# Designing a minibinder for general stress protein 26

The target is general stress protein 26 from Bradyrhizobium.

Target sequence: MTSTAAMEAGSASVKRLLAAAAATMEKARYCWAMTVAEDGSVNARPMGPQKSLASEDPFGILFLTRRGSRKALEIGRTGRLSVVYQHDADDCYVTLIGRGVIIADRALLRARWQPAWNQFFPAGADDETSIFVQLEADRIELWVRGVTPEPFGTRGAILERGQGQPWRLVQG

Starting binder: MDAKEILRELLKYAEEKGDDKAKELLERYSKYALDIIEEYKDEGLSDEELIFIIVMFIQSLRD

Computed backbone of the complex, before any changes:
């Protein structure tokens, strides 16, 4: 076990890494959502920014998608979702890994509904084909220049959390 | 420029490039496109970059 000073330094390191991950997510123009196919391969597609769907947990990411889409079916089957953010200009890269939760609760869809989404879902928030997928991240892997170990690219930082637990540094 | 002016510029750009698919999607999903433009207008994106992002997001919601 570490001393009190080492524990406080570790907590400050975790806070700094979490801030760097969140900043990278803000800088990235889009992300890649990755799901696992039946044959075990990874399917990936770009996904739009979810800034308007902000939550209290910056690493609980909410995405609008379709019931019955390949991504939704794969998430529903596996319960897993990974999302990658990158910003090459500043050498910032973040992978969020965790549970993918299908949300078809009309109350939540109505509460967060944006009118322009009606162009994709004719019945609006009551269109049963509209769903959210929520990433509940339990692991973050990141490389951020000036924050993660030097020289840049050598070794990323890894943060993990158990359900309901604070983030902890696993590597970095 | 406001988001409507930017959308008109993007449609003109797509037409000049002969990108019929981008033009179709921007017109069909124009309310959504305006929301995306508003979110990104201060990020210094070129017309090409902004069209790419908007079309990509549209396609993501169609699938």

The structures and binding effects described here are computed, so treat them as presumably reasonable guesses, not measurements.

## The binder's helices across the target surface

What is the net effect of isoleucine in place of Leu61, which sits in the binder's fourth helix and meets target Leu64, Arg66 and Phe120? A predicted gain in binding, so this variant becomes the current lead. Ile61 keeps those partners, reaches target Phe121 and adds a backbone hydrogen bond to Thr65. Its differently branched side chain probably fits this hydrophobic patch better.

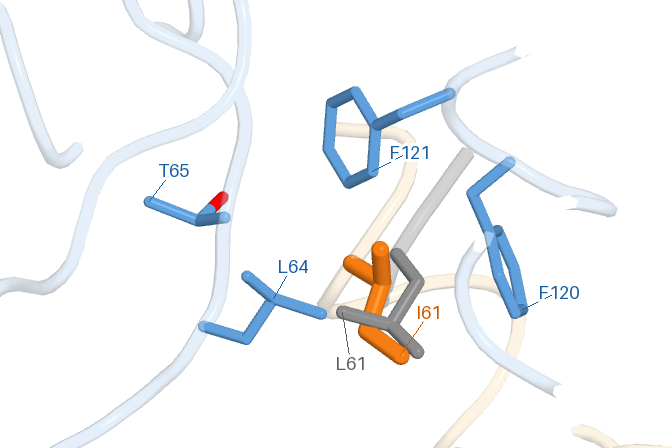
Isoleucine (orange) in place of Leu61 (gray), with target Leu64, Thr65, Phe120 and Phe121 in blue. Each close-up shows one of several predicted models, with close polar atoms joined by dashes; the description keeps to bonds found in a majority of the models.

Binder Tyr40, in the third helix, hydrogen-bonds to target Arg29's backbone, while binder Phe57 lies against target Tyr30, Met47 and Gly48. Does tryptophan in place of both strengthen, weaken or preserve binding? It weakens binding, by this estimate, and the lead stands. Trp40 adds target Pro49 and Lys51 but loses its hydrogen bond, and Trp57 leaves Tyr30 and Met47. Either ring may be too bulky.

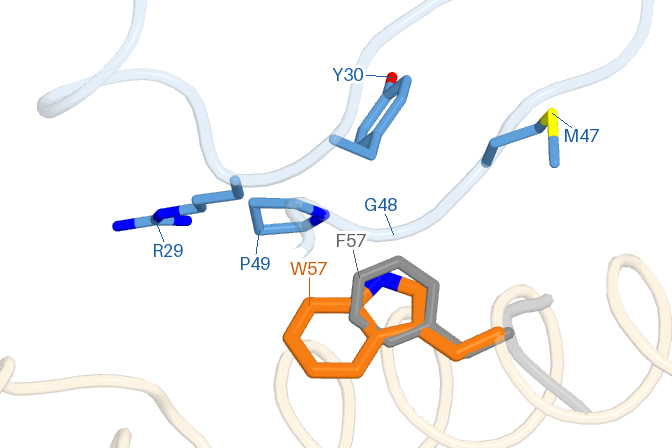
Tryptophan in place of Phe57, with target Tyr30, Met47, Gly48 and Pro49.

What follows from tyrosine in place of both Ser30, whose backbone bonds to target Gln119, and Ile61, on the hydrophobic patch? Predicted binding becomes weaker, and neither mutation is kept. Position 30 retains its bond, but Tyr61 loses target Phe121 and the backbone bonds to Thr65 and Arg66. That suggests a poor fit at 61, although this step cannot separate the two mutations.

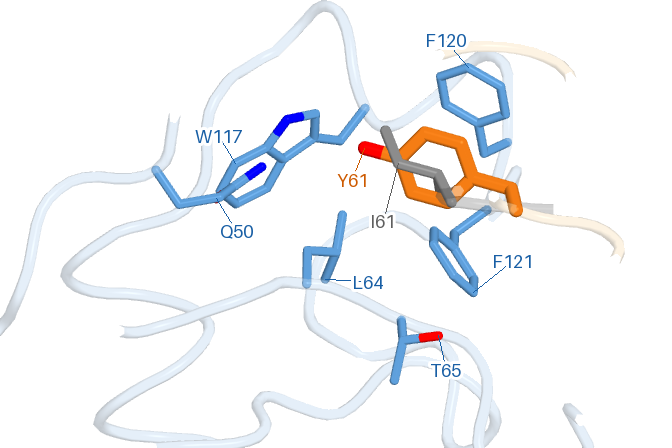
Tyrosine in place of Ile61, with target Leu64, Thr65, Phe120 and Phe121.

Binder Tyr29 touches target Gln119 and Phe120, and binder Tyr40 meets target Arg29. What is the net effect of leucine in place of Tyr29 and isoleucine in place of Tyr40? A large predicted loss, so both tyrosines stay. The variant cannot be placed reliably on the target, leaving no contacts to explain the result.

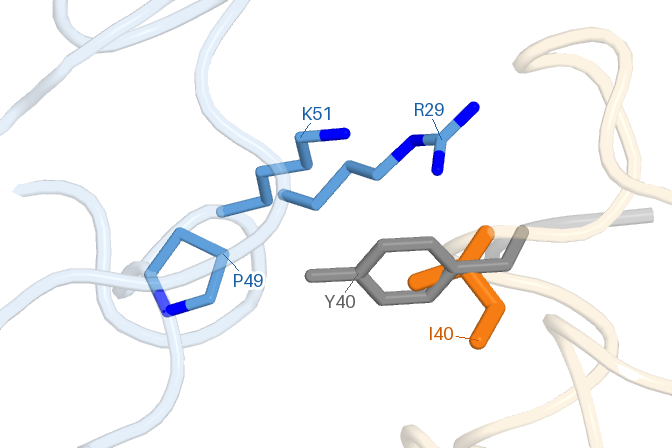
Isoleucine in place of Tyr40, overlaid on the earlier design's pose, with target Arg29, Pro49 and Lys51.

Binder Tyr32 rests against target Trp117 and Phe120, and binder Phe52 against target Tyr30. Does isoleucine in place of Tyr32, with lysine in place of Phe52, strengthen, weaken or preserve binding? It greatly weakens predicted binding, and the pair is dropped. Both new residues keep those partners, but binder Tyr40 loses its hydrogen bond to target Arg29, and binder Leu45 and Phe57 lose contacts too. The binder may have shifted.

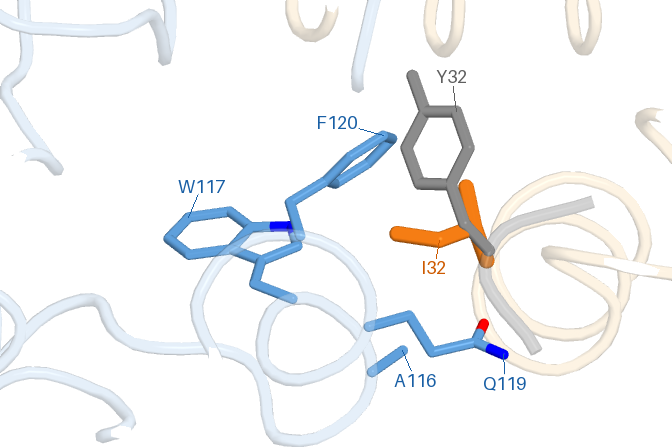
Isoleucine in place of Tyr32, with target Ala116, Trp117, Gln119 and Phe120.

What happens with aspartate in place of Ser30, beside target Gln119, and leucine in place of Arg62, against target Phe120? Computed binding becomes stronger, and both join Ile61 in the current lead. Asp30 adds a side-chain hydrogen bond to Gln119, while Leu62 keeps Phe120 and bonds through its backbone to target Arg66. The new bonds could help, as could removing a positive charge near Arg66.

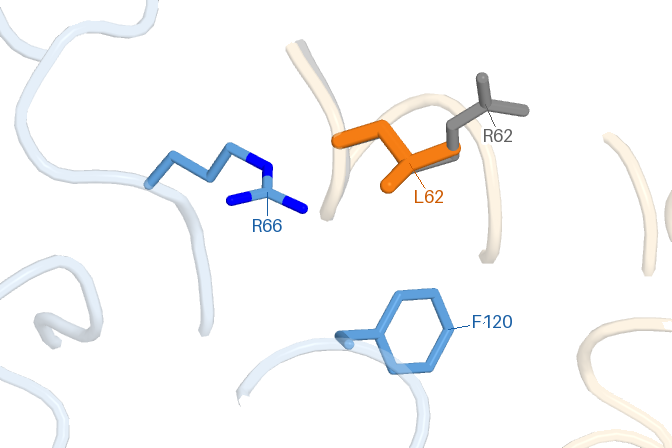
Leucine in place of Arg62, with target Arg66 and Phe120.

What is the net effect of glutamate in place of Leu62, between target Arg66 and Phe120? Essentially none is predicted, so leucine stays. Glu62 forms a salt bridge with Arg66 but gives up Phe120, apparently an even trade of hydrophobic contact for charge pairing.

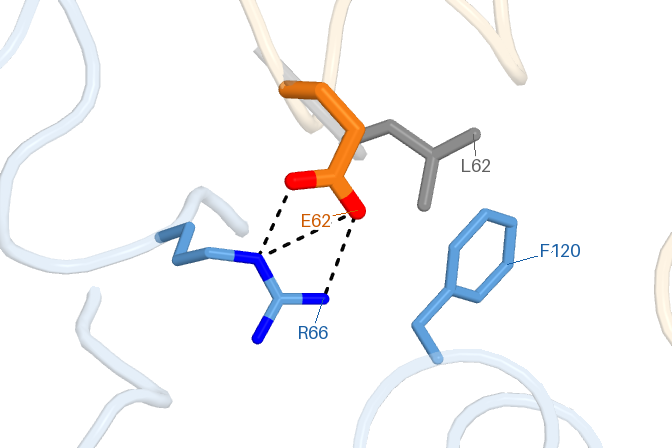
Glutamate in place of Leu62, with target Arg66 and Phe120.

Binder Phe52 and Met56 both touch target Tyr30, and Met56 also meets target Pro46. Does lysine in place of Phe52, with isoleucine in place of Met56, strengthen, weaken or preserve binding? It strengthens binding, by this estimate, and both enter the current lead. Lys52 hydrogen-bonds to Tyr30 and Ile56 adds target Met47, so either could contribute. Since lysine is acceptable here, its earlier pairing probably suffers from losing binder Tyr32.

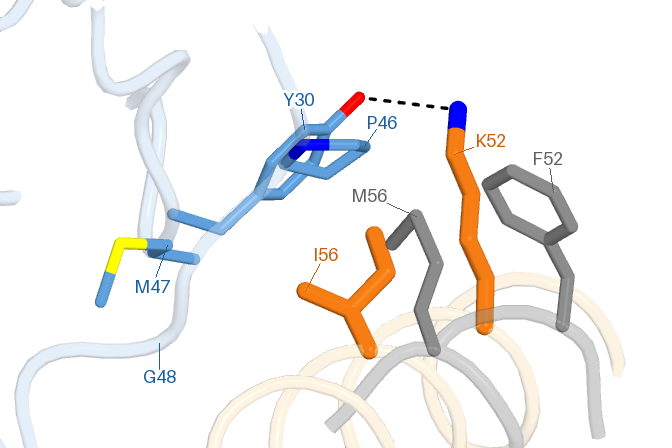
Isoleucine in place of Met56 and lysine in place of Phe52, with target Tyr30, Pro46 and Met47.

## The third helix and the binder's loops

What consequence does tryptophan in place of Asp35, which only grazes target Gln114 and Ala116, have for binding? It is predicted to become weaker, and aspartate stays. Trp35 settles against both residues and target Ser52, while binder Lys31 loses Ala116. The large ring may crowd its neighbours, so added contact need not help.

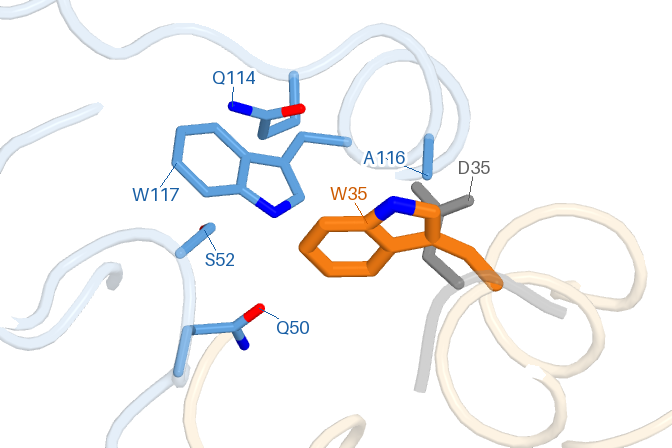
Tryptophan in place of Asp35, with target Ser52, Gln114 and Ala116.

Binder Asp30 bonds to target Gln119, while binder Tyr32 now hydrogen-bonds to target Gln50 and touches Ala116, Trp117 and Phe120. What is the net effect of glutamate in place of Asp30 and methionine in place of Tyr32? A large computed loss, so neither is kept. Both side-chain hydrogen bonds disappear, and Met32 misses Ala116 and Trp117. These flexible replacements probably reproduce the original geometry poorly.

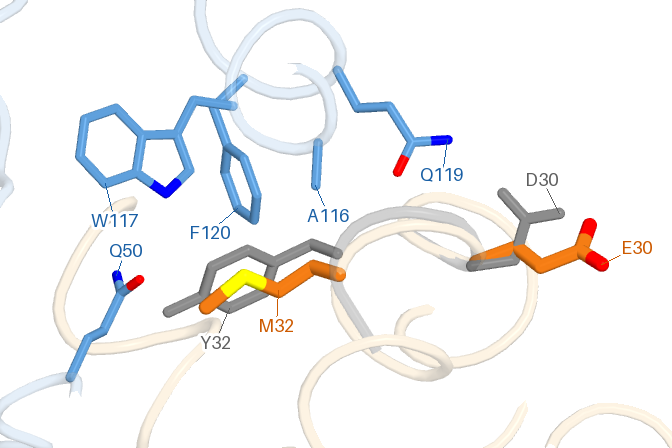
Methionine in place of Tyr32 and glutamate in place of Asp30, with target Gln50, Trp117, Gln119 and Phe120.

Does leucine in place of Glu39, which hydrogen-bonds to target Lys51 and Ser52, strengthen, weaken or preserve binding? It roughly preserves predicted binding, and the lead stands. Leu39 makes no lasting target contact. The lost bonds may be worth little because water competes for the same polar groups.

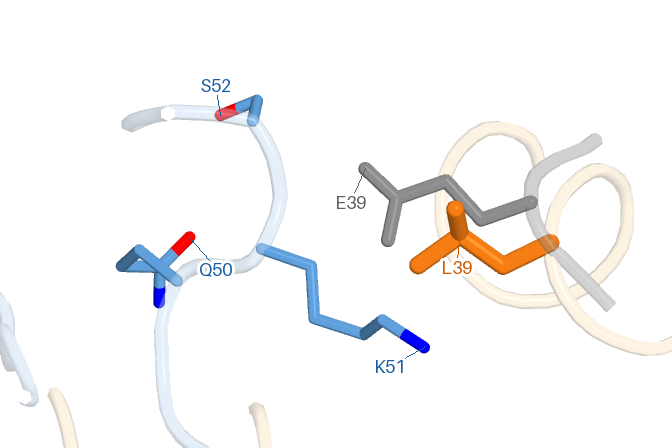
Leucine in place of Glu39, with target Gln50, Lys51 and Ser52.

What follows from proline in place of Asp63, the binder's terminal residue, whose backbone bonds to target Lys71? Modelled binding becomes weaker, so aspartate stays. Pro63 leans on target Arg66 and loses the Lys71 bond, perhaps because its ring restricts the backbone.

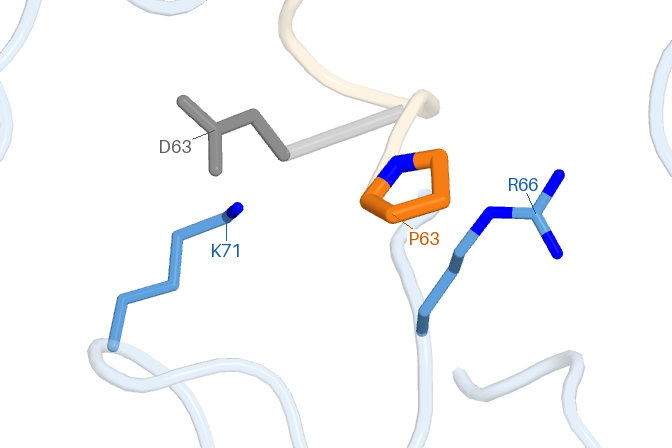
Proline in place of Asp63, with target Arg66 and Lys71.

Binder Tyr32 links target Gln50 to the helix carrying Trp117, and binder Leu45, in a loop, touches target Arg29. What is the net effect of valine in place of Tyr32 and tyrosine in place of Leu45? A predicted loss, and the pair is dropped. Tyr45 still meets Arg29, but Val32 reaches neither Gln50 nor Trp117. The shorter side chain is a plausible cause, though it is not tested alone.

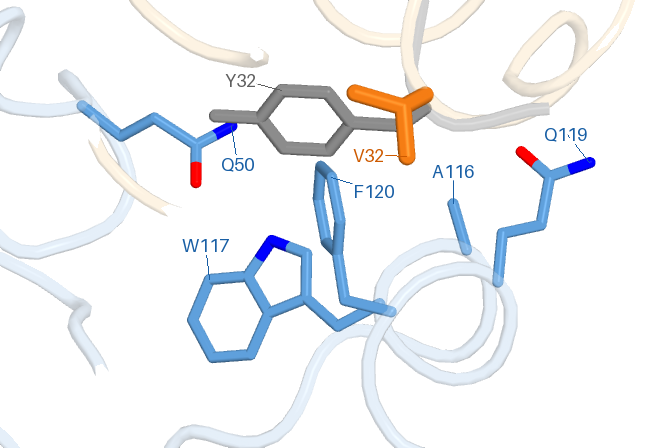
Valine in place of Tyr32, with target Gln50, Ala116, Trp117 and Phe120.

Does glutamate in place of Tyr29, the binder loop residue against target Gln119 and Phe120, strengthen, weaken or preserve binding? It weakens binding sharply, by this estimate, and tyrosine stays. Glu29 touches only Phe120, and binder Asp30 loses its backbone bond to Gln119. A charged group probably suits this aromatic surface poorly, and the tyrosine ring may also steady the loop.

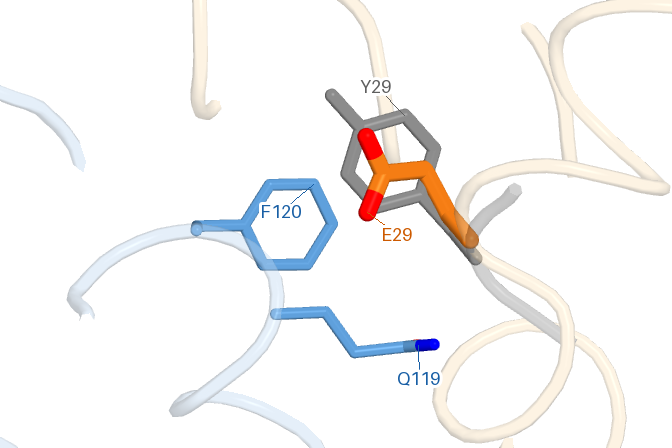
Glutamate in place of Tyr29, with target Gln119 and Phe120.

What consequence does lysine in place of Glu39, the partner of target Lys51 and Ser52, have for binding? Virtually none is predicted, and the lead is unchanged. Like leucine, lysine finds no stable partner. Tolerance of a reversed charge suggests that this position contributes little.

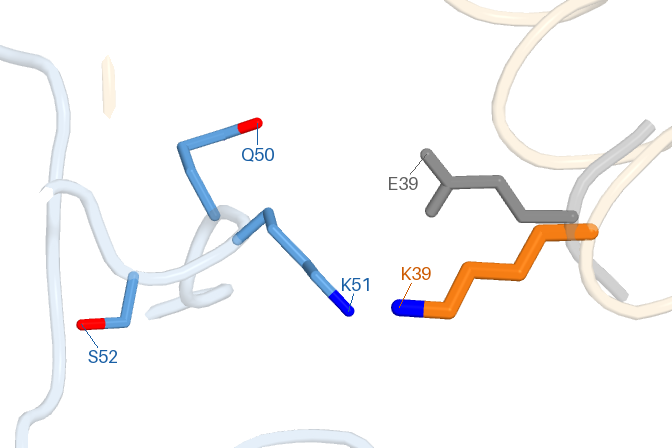
Lysine in place of Glu39, with target Gln50, Lys51 and Ser52.

## Around target Arg29 and Gln119

Binder Leu45 touches target Arg29, and binder Ile56 covers target Tyr30, Pro46 and Met47. What is the net effect of aspartate in place of Leu45 and glutamine in place of Ile56? A loss in computed binding, so neither is kept. Asp45 forms a salt bridge with Arg29, but Gln56 retains only Pro46. The charge pair apparently cannot make up for the lost hydrophobic contact.

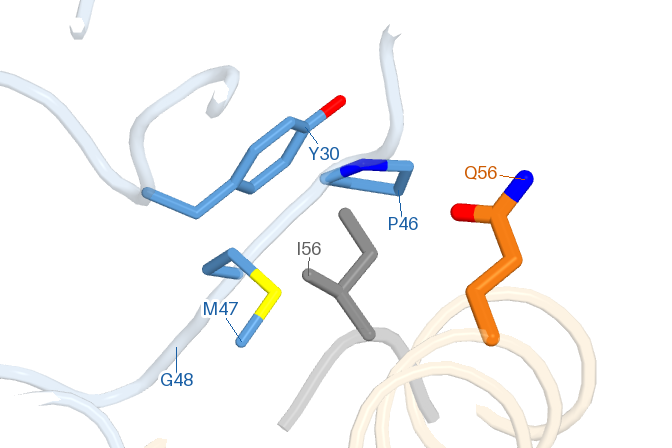
Glutamine in place of Ile56, with target Tyr30, Pro46 and Met47.

Binder Tyr40 now lies against target Arg29 and Lys51, while binder Gln59 has no consistent target contact. Does phenylalanine in place of Tyr40, with leucine in place of Gln59, strengthen, weaken or preserve binding? It roughly preserves binding, by this estimate, and the lead stands. Phe40 keeps both partners and Leu59 gains none, suggesting that the tyrosine hydroxyl is dispensable here.

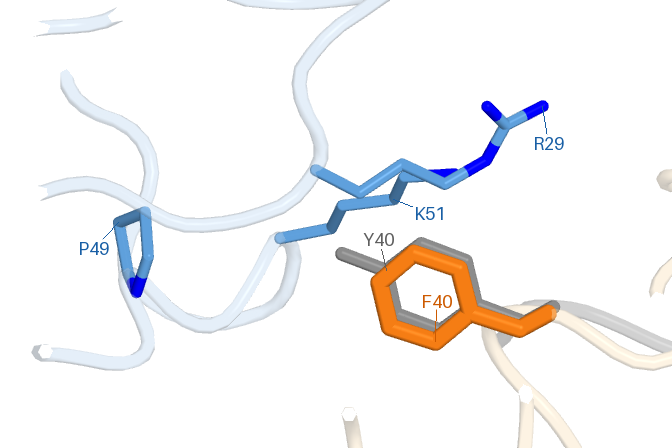
Phenylalanine in place of Tyr40, with target Arg29, Pro49 and Lys51.

What follows from threonine in place of Lys31, which touches target Ala116 and Gln119? Predicted binding is about the same, and lysine stays. Thr31 keeps both contacts and the backbone bond to Gln119, so lysine's length and charge seem unnecessary.

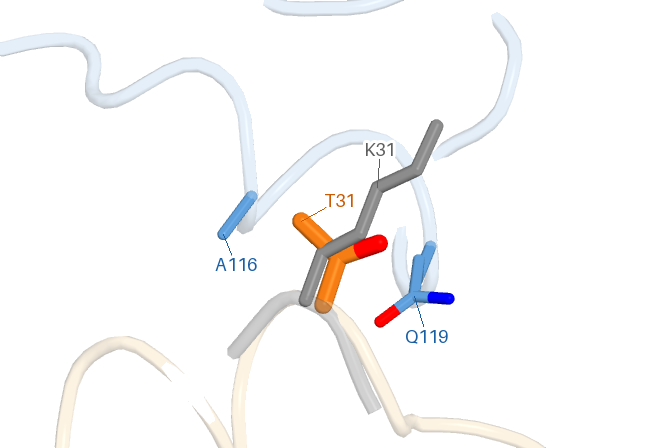
Threonine in place of Lys31, with target Ala116 and Gln119.

## The whole interface

The best design carries Asp30, Lys52, Ile56, Ile61 and Leu62. It has a confidently modelled interface and is predicted to bind far better than the starting binder.

Final binder: MDAKEILRELLKYAEEKGDDKAKELLERYDKYALDIIEEYKDEGLSDEELIKIIVIFIQSILD

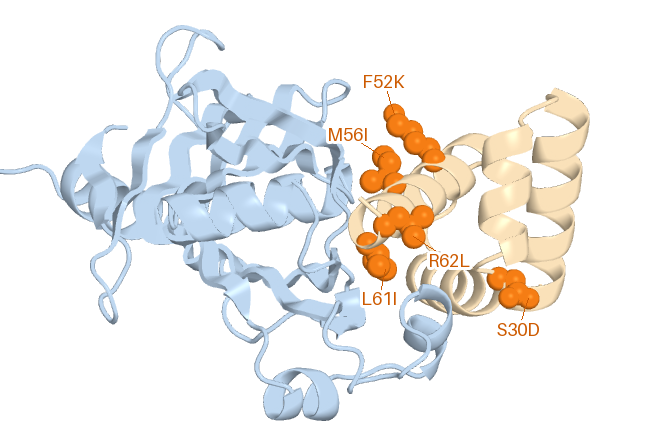
The final complex, with the target pale blue, the binder pale orange and the side chains that differ from the start as orange spheres.

The predictions favor aromatic residues against the target helix bearing Trp117, Gln119 and Phe120, namely tyrosines at binder positions 29 and 32. Every variant lacking Tyr32 fares worse, although each carries a second mutation. Nearby, aspartate at 30 offers Gln119 an extra hydrogen bond.

Along the binder's fourth helix, they favor branched hydrophobic residues: isoleucine at 61 against target Leu64, Phe120 and Phe121, and at 56 against target Tyr30, Pro46 and Met47. Lysine suits binder position 52, leucine or glutamate 62, phenylalanine 57, and tyrosine or phenylalanine 40. Only the gain from Ile61 is isolated; the others come in pairs. Positions 31 and 39 tolerate the replacements tried.

The predictions argue against glutamate at 29, tryptophan at 35 and proline at 63. With less certainty, because the mutations are paired, they also disfavor larger rings at 40 and 57, tyrosine at 61, glutamine at 56, and aliphatic residues replacing the tyrosines at 29, 32 and 40.